User: How does a small binder grip a site that mixes greasy and charged side chains? The target is an SRPBCC family protein, and the binder is a 66-residue minibinder.

Target: MEFYRIVNLKSSEQDLQHELTLSNLEEFCTEIFNLNTPTETDVQIGGIWGEFTLRRNEIKGGIRFALVECPNALCWTITTGYPPNPDSIIIHLTINRKEKDEVFIEEINEFLDDIEVNLKKFLQQN

Starting binder: NEVIELLENNGFIIVEKEYFFDPENEIVWARFTLKKDDIYYWFHIFYDVDGDYPHESVEEFLEFIR

The predicted pose of the binder on its target:
Amino acid sequence: MEFYRIVNLKSSEQDLQHELTLSNLEEFCTEIFNLNTPTETDVQIGGIWGEFTLRRNEIKGGIRFALVECPNALCWTITTGYPPNPDSIIIHLTINRKEKDEVFIEEINEFLDDIEVNLKKFLQQN
Amino acid sequence: NEVIELLENNGFIIVEKEYFFDPENEIVWARFTLKKDDIYYWFHIFYDVDGDYPHESVEEFLEFIR
């Protein structure tokens, strides 16, 4: 299953990779929180789905975040835009399921709504 | 291969591939950098060993960029 959010803010690969760190995580994603001191690539987090290792990788166009132990292989990317939204930031979340119950889908949408709002606010302040 | 062929039939060139292995779920999350008309796109897919998963991911991507 795939979920998209479009943030009406232009950025670059370099700016996204510079600003969206595990140390800054709680500034742009307020529904999860750090349980330990992050490295560049790993941090222990708590949140609405429990505790996970969050892994950060730089990718072409931006950043990938993944819940390492998640049985749904939940991950999301934050990247520069492409048509029809070339001047936007795209948030793309994937899970390895074709179907999930309505409660879980609502939780994903709540999580993405949180990122959409707080990412824009965070990047506009910097 | 069917995913690559579908993307190419829709006018995309695959310029780069990035792979992330998920040992917990025994799957690969693959990311392709695509090019069409000098514009870059990012495509994402889980590799399912049965092959059915890849076709749905192409349809979802094509819908998003429509």

Reply: It has to cover nonpolar surface without stranding polar groups away from water. The target offers strands bearing Glu2, Tyr4, Arg64, Cys75 and His92, and loops bearing Ile59, Lys60, Tyr82 and Pro83. The binder meets them mainly with three strands and its second helix. All structures and binding effects here are computed, not measured.

User: Classify the effect of E16Q/H44K/S57T on affinity: enhancing, neutral or detrimental?

Reply: Strongly detrimental, as predicted against the start, and no reliable pose emerges. Originally, first-strand Glu16 only grazes target Lys60, third-strand His44 grazes target Glu2, Thr77 and His92, and helical Ser57 grazes Glu2. Such light contacts do not explain the loss.

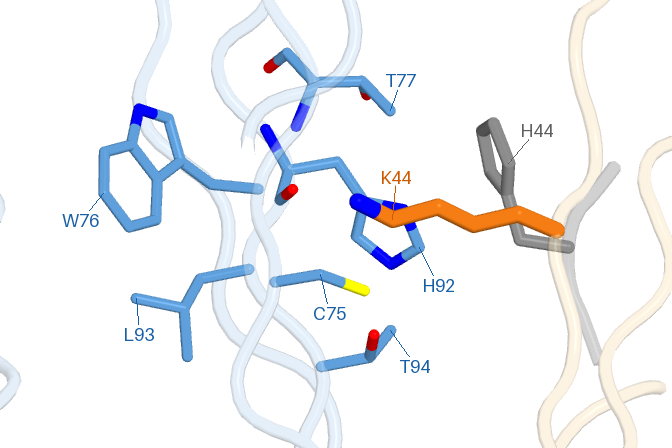
H44K overlaid on the earlier pose near target Cys75, Thr77 and His92, with the old side chain gray, the new one orange and target residues blue. Here and below, any dashes link polar atoms that lie close in one sampled model; the discussion ignores those that don't recur across predictions.

User: Would V15L/W29N/W42Y be worth keeping?

Reply: No, predicted binding declines sharply. Position 15, on the first strand, makes no lasting contact either way. Second-strand Trp29 lies against target Arg64 and Cys75, which the smaller asparagine hardly reaches. On the third strand, Tyr42 keeps tryptophan's contacts with target Lys60, Gly61 and Tyr82, adding a backbone hydrogen bond with Tyr82 but losing Thr79. Losing Trp29's broad ring is a plausible cause.

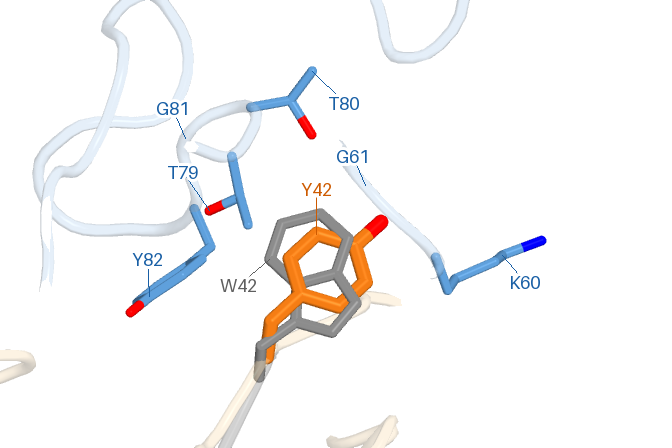
W42Y beside target Lys60, Gly61, Thr79 and Tyr82.

User: With E18K/E60S, is binding tightened or loosened?

Reply: Greatly loosened, by the look of the prediction, which yields no trustworthy pose. First-strand Glu18 originally brushes target Ile59 and Lys60, and helical Glu60 rests on target Glu2 despite their like charges. Serine removes that repulsion but may be too short to keep the contact.

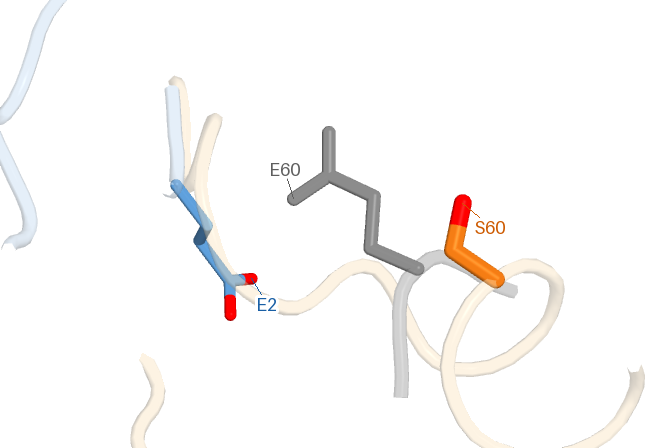
E60S overlaid on the earlier pose beside target Glu2.

User: Should I prioritize Y53P/E56Y/E60V?

Reply: No, predicted binding falls steeply, and the binder's placement becomes uncertain. All three positions lie in the second helix. Tyr53 originally hydrogen-bonds to the backbone of target Ile95 and Arg97, Glu56 forms a salt bridge with target Lys98, and Glu60 meets Glu2. The variant removes all these side chains, and proline may also disturb the helix.

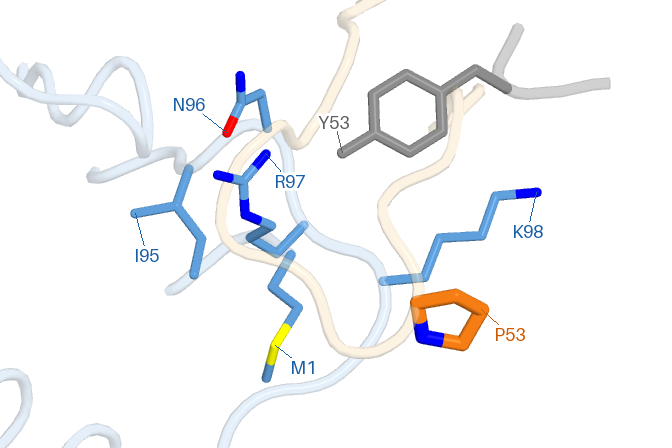
Y53P overlaid on the earlier pose near target Ile95, Asn96, Arg97 and Lys98.

User: Give me a call on E16Q/D22Y/E60A/I65D: keep, cut or indifferent?

Reply: Cut; predicted binding is far worse, with no dependable pose. Glu16 and Asp22, on the first strand, start with only glancing contacts. Alanine shortens the side chain facing target Glu2, while aspartate puts a charge where helical Ile65 lies against target Tyr82. Either could be costly.

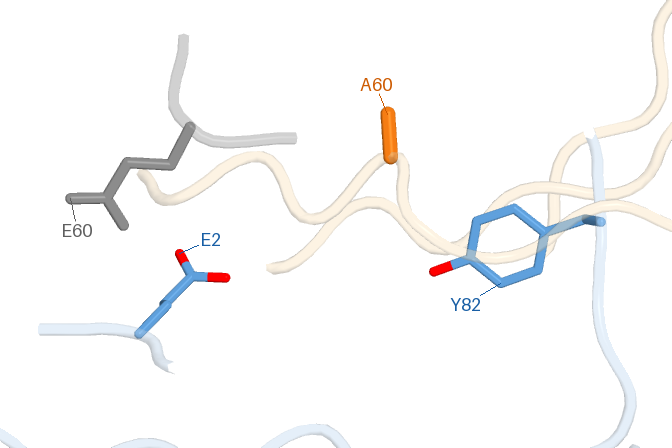
E60A overlaid on the earlier pose near target Glu2 and Tyr82.

User: How would you classify Y41L/D52M/Y53F/E56G?

Reply: Strongly detrimental in the prediction, and the binder sits differently. Third-strand Tyr41 covers target Tyr82 and Pro83, whereas leucine finds no stable contact. In the helix, Phe53 lacks the hydroxyl and loses tyrosine's hydrogen bonds, Gly56 gives up the Lys98 salt bridge, and position 52 shifts from brushing target Lys98 to brushing Tyr82. Several anchors vanish together, so blame cannot be divided.

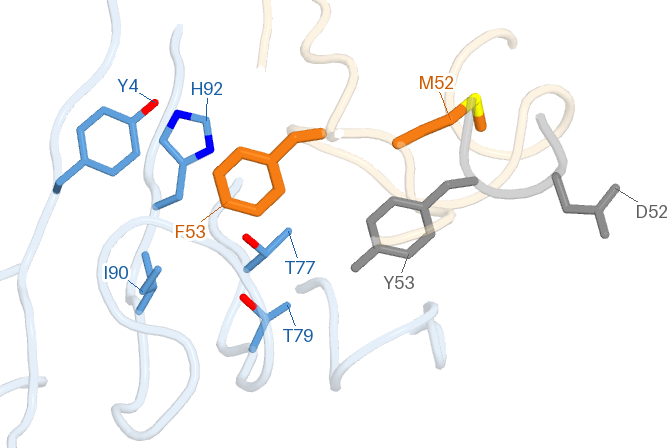
Y53F and D52M, with the old binder overlaid on the new pose, near target Tyr4, Thr77, Thr79, Ile90 and His92.

User: If R31F/I39N were adopted, would it be worth keeping?

Reply: Yes, predicted binding improves, making this the running best. On the second strand, Arg31 touches target Ile59 and hydrogen-bonds to the Lys60 backbone. Phenylalanine gives up that bond but lies against both residues, and a ring plausibly suits isoleucine and lysine's hydrocarbon stem. Third-strand Asn39 keeps isoleucine's contact with target Pro83. Neither substitution is tested alone.

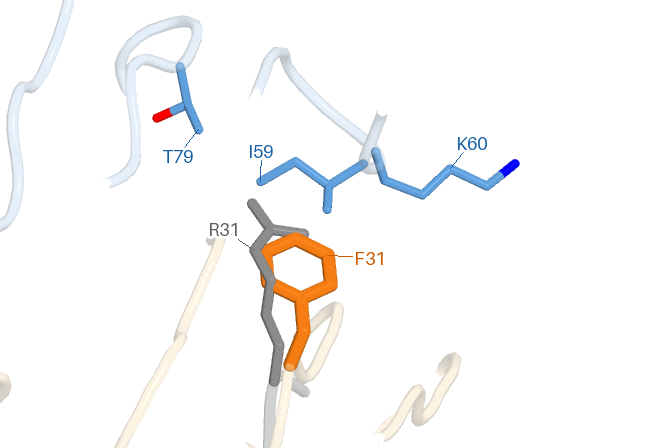
R31F beside target Ile59, Lys60 and Thr79.

User: Does S57G/E60Q tighten or loosen binding?

Reply: Seemingly neither in the prediction, so the running best stands. Glycine loses Ser57's hydrogen bond to target Glu2. Gln60 keeps glutamate's contact and its hydrogen bond to the Glu2 backbone, without the repulsion. A loss and a gain may cancel, or both may be minor.

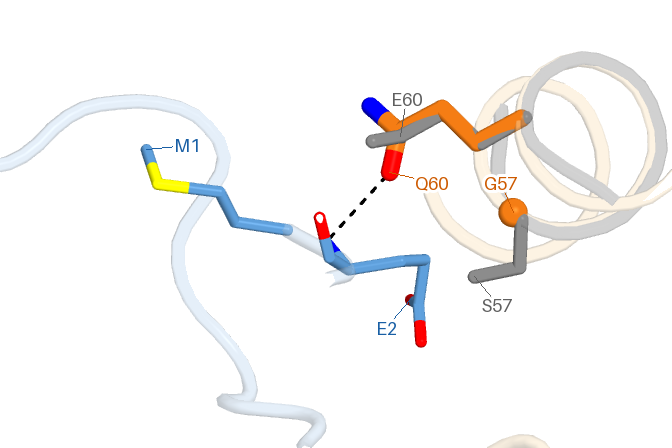
E60Q and S57G beside target Met1 and Glu2.

User: Is Y53K/E56R one to prioritize?

Reply: No, predicted binding falls. In the running best, Tyr53 lies along target Asn96, Arg97 and Lys98, and Glu56 also touches Lys98. Lys53 has no lasting contact, and Arg56 merely brushes target Glu2. Positive charges probably suit this already positive stretch poorly.

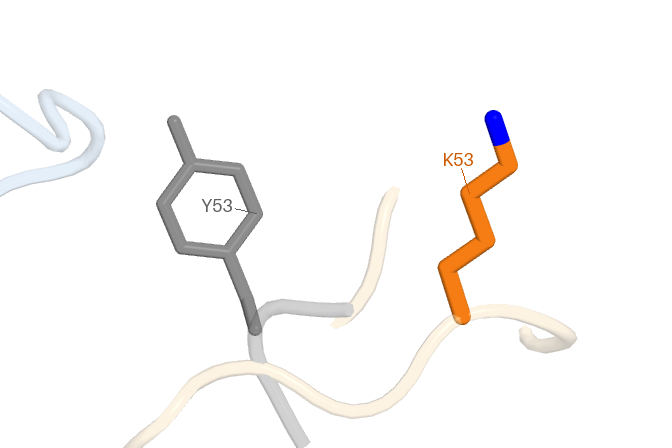
Y53K, with the old binder overlaid on the new pose and no target residue close enough to draw.

User: Keep, cut or indifferent on W29S/H44D?

Reply: Cut; predicted binding worsens. Ser29 hydrogen-bonds to target Arg64 but loses tryptophan's coverage of Arg64, Ala73 and Cys75. Asp44 turns histidine's hydrogen bond with Arg64 into a salt bridge, keeping target Thr77 but losing Cys75. Binder Phe46 gains contacts, yet these gains apparently cannot replace the large ring.

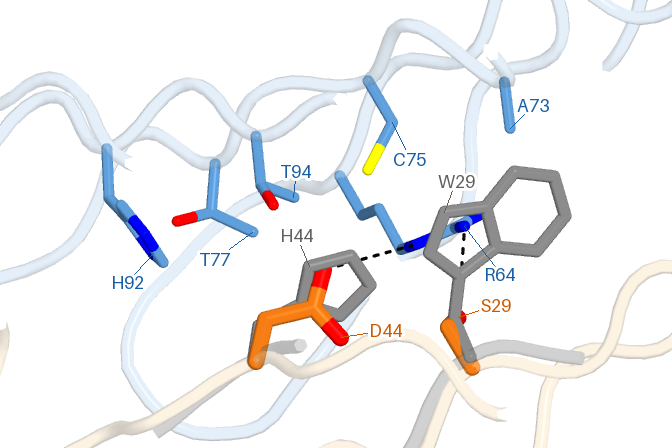
H44D and W29S near target Arg64, Ala73, Cys75 and Thr77.

User: Is H44Q/F64Y enhancing, neutral or detrimental?

Reply: Strongly detrimental, as modelled. Gln44 still hydrogen-bonds to target Arg64 but loses Cys75. Helical Tyr64 touches the same target residues as phenylalanine: Tyr4, Ile6, Tyr82 and Ile90. Its hydroxyl may be unwelcome in that largely nonpolar patch, though the contacts do not settle the cause.

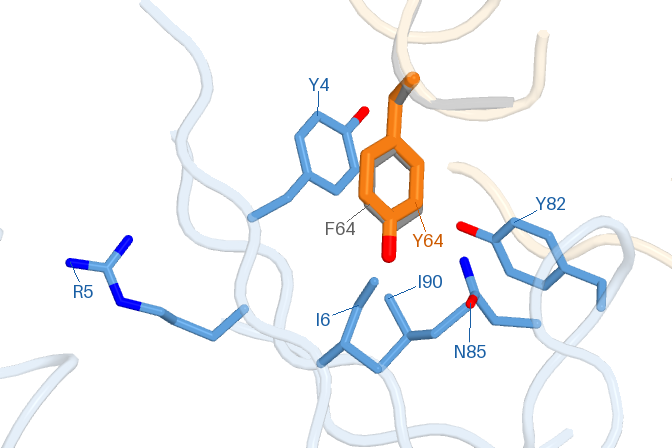
F64Y among target Tyr4, Ile6, Tyr82 and Ile90.

User: Would Y41R/F61I be worth adopting?

Reply: No, predicted binding declines sharply and no credible pose remains. In the running best, Tyr41 and helical Phe61 both lie against target Tyr82, with Tyr41 also covering Pro83. Flexible arginine and branched isoleucine presumably cannot reproduce that cluster of rings.

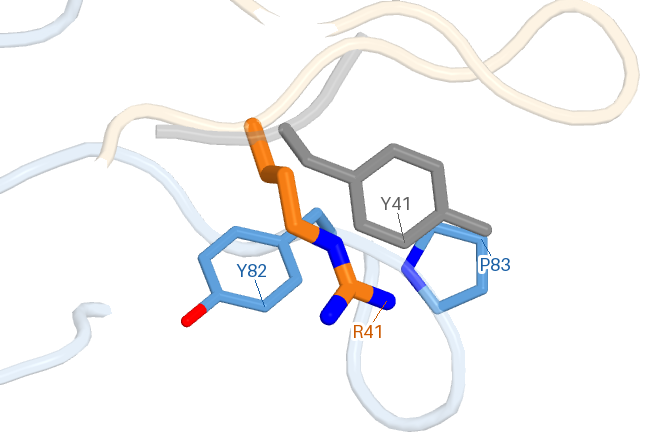
Y41R beside target Tyr82 and Pro83.

User: With E24V/W42Y/H44D, is binding tightened or loosened?

Reply: Tightened, by the look of the prediction, and this becomes the running best. In a binder loop, Val24 touches target Glu69, whereas glutamate, sharing its charge, has no steady contact. Neighboring Asn25 gains a hydrogen bond to the target's Cys70 backbone. Tyr42 keeps tryptophan's nonpolar contacts and trades hydrogen bonds to target Thr80 for a backbone one with Tyr82. Position 44 switches its hydrogen bond from target Arg64 to His92. W42Y and H44D both appear in earlier losing variants that lack Trp29, which suggests that losing that ring was the trouble.

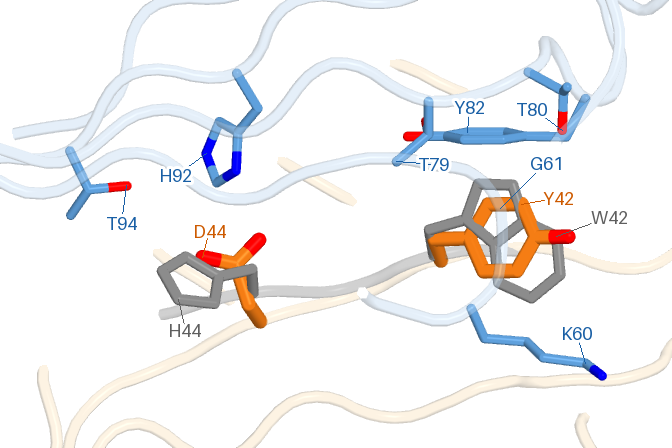
W42Y and H44D near target Lys60, Thr79, Tyr82 and His92.

User: Should I prioritize D22N/I27V/V49A/P54I?

Reply: Yes, predicted binding rises, and this variant is carried forward as the running best. Asn22 hydrogen-bonds to the backbone of target Val68, which aspartate only skims; unlike a carboxylate, its amide can donate such a bond. Second-strand position 27 stays peripheral, while loop position 49 and helical position 54 make no lasting target contact. Binder Phe46 gains target Ala73, Cys75 and Ile95, although Asn25 loses some contact. The credit belongs to the set.

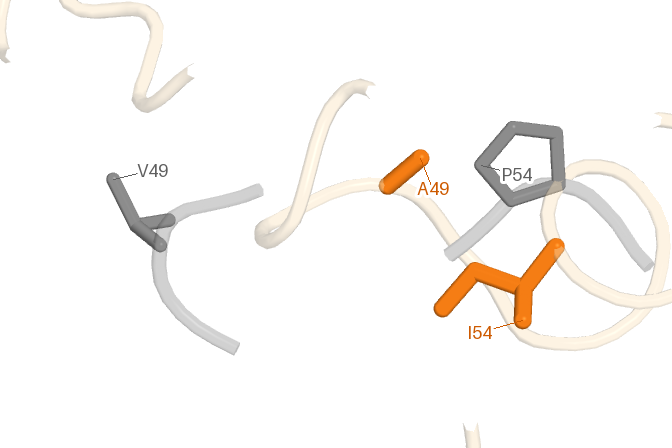
P54I and V49A, with no target residue close enough to draw.

User: What is your call on N22F/Y41F?

Reply: Cut; predicted binding worsens greatly. Phe22 exchanges the Val68 hydrogen bond for contact with target Ala66, Ala73 and Cys75. Phe41 still covers target Tyr82 and Pro83, but without a hydroxyl. Binder Asp44 also ends up near the like-charged target Glu2. Added nonpolar contact apparently does not offset these polar changes.

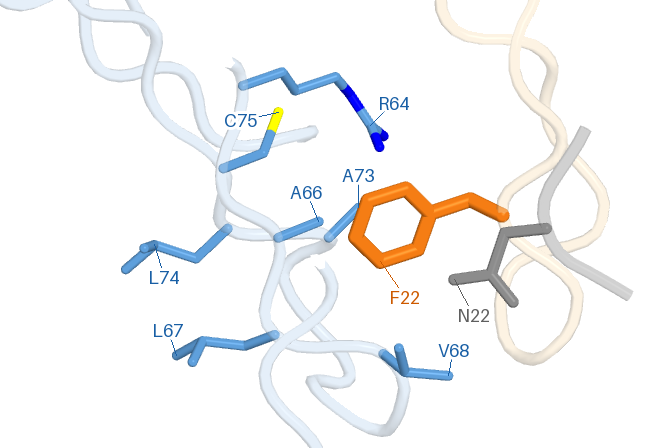
N22F near target Ala66, Val68, Ala73 and Cys75.

User: Classify Y42L/D52P/Y53A/F61L.

Reply: Strongly detrimental to predicted affinity. Leu42 loses tyrosine's contact with target Gly61, and Leu61 loses phenylalanine's contact with target Tyr82. Positions 52 and 53 have no steady target contact in the running best and gain little, though proline could distort the helix. The lost rings are a likely, unproven cause.

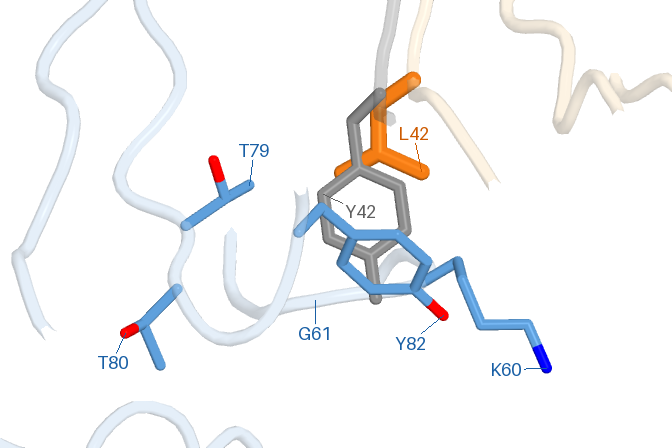
Y42L beside target Lys60, Gly61, Thr79 and Tyr82.

User: Is N39H/Y40G worth keeping?

Reply: Not especially; predicted binding barely changes, and the running best stays. His39 rests on target Pro83 as asparagine does. Third-strand position 40 only skims target Tyr82 and Pro83, whether tyrosine or glycine, so its ring seems to add little to the interface.

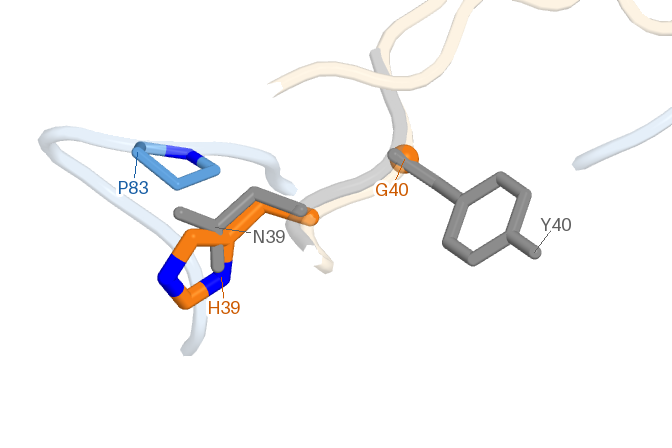
N39H and Y40G near target Pro83.

User: Does F31H/E56K/E60K tighten or loosen binding?

Reply: Seemingly neither, as computed, so it is not carried forward. His31 keeps target Ile59 and replaces phenylalanine's nonpolar contact with target Lys60 by a hydrogen bond to its backbone. Position 56 stays clear of the target. The binder's new Lys60 touches target Glu2, as glutamate does, and adds Tyr4. Reversing this charge brings no evident net benefit.

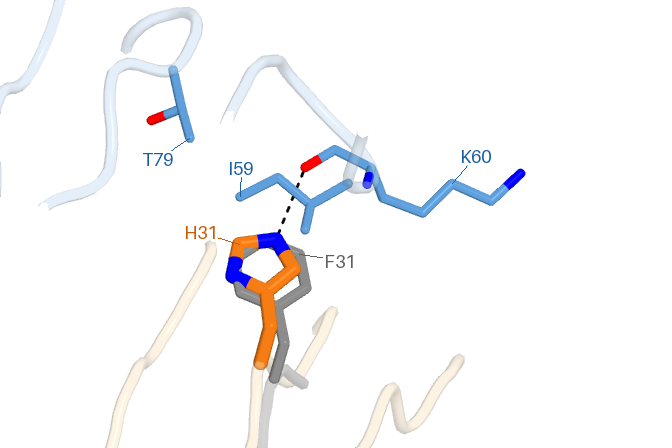
F31H beside target Ile59, Lys60 and Thr79.

User: Which design comes out best, and what does this target want?

Reply: The best carries D22N/E24V/I27V/R31F/I39N/W42Y/H44D/V49A/P54I. It is predicted to bind far better than the start, with a confidently modelled interface.

Sequence: NEVIELLENNGFIIVEKEYFFNPVNEVVWAFFTLKKDDNYYYFDIFYDADGDYIHESVEEFLEFIR

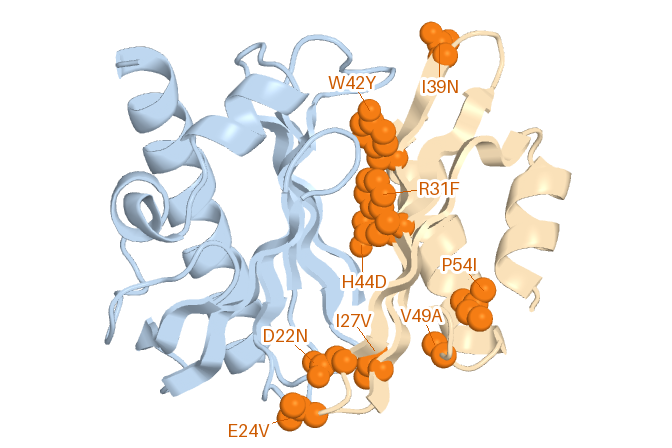
The whole final complex, with the target pale blue, the binder pale orange and side chains that differ from the start as orange spheres.

The predictions favor a broad aromatic face, although every substitution is tested in company, so individual roles are inferred. Binder Trp29 covers target Ile59, Arg64, Cys75 and Thr77, and Phe46 covers Ala73, Cys75 and Thr94 through Asn96. Binder Tyr41, Tyr42, Phe61, Phe64 and Ile65 surround target Tyr82, with Phe64 also reaching Tyr4, Ile6 and Ile90. Either phenylalanine or histidine at position 31 appears to suit the target's Ile59 loop.

Around these, the predictions favor small polar partners: Asn22 and Asn25 for the target backbone at Val68 and Cys70, and Asp44 for His92. Binder position 60 seems to need length more than a particular charge, while positions 39 and 40 look tolerant.

They argue against small polar residues at binder position 29, aliphatic ones at 42 or 61, bulky rings at 22, short side chains at 60 and an added hydroxyl at 64. Every variant replacing Tyr41 or Tyr53 also fares worse, so both are best retained, even though Tyr53 has no steady target contact in the final design.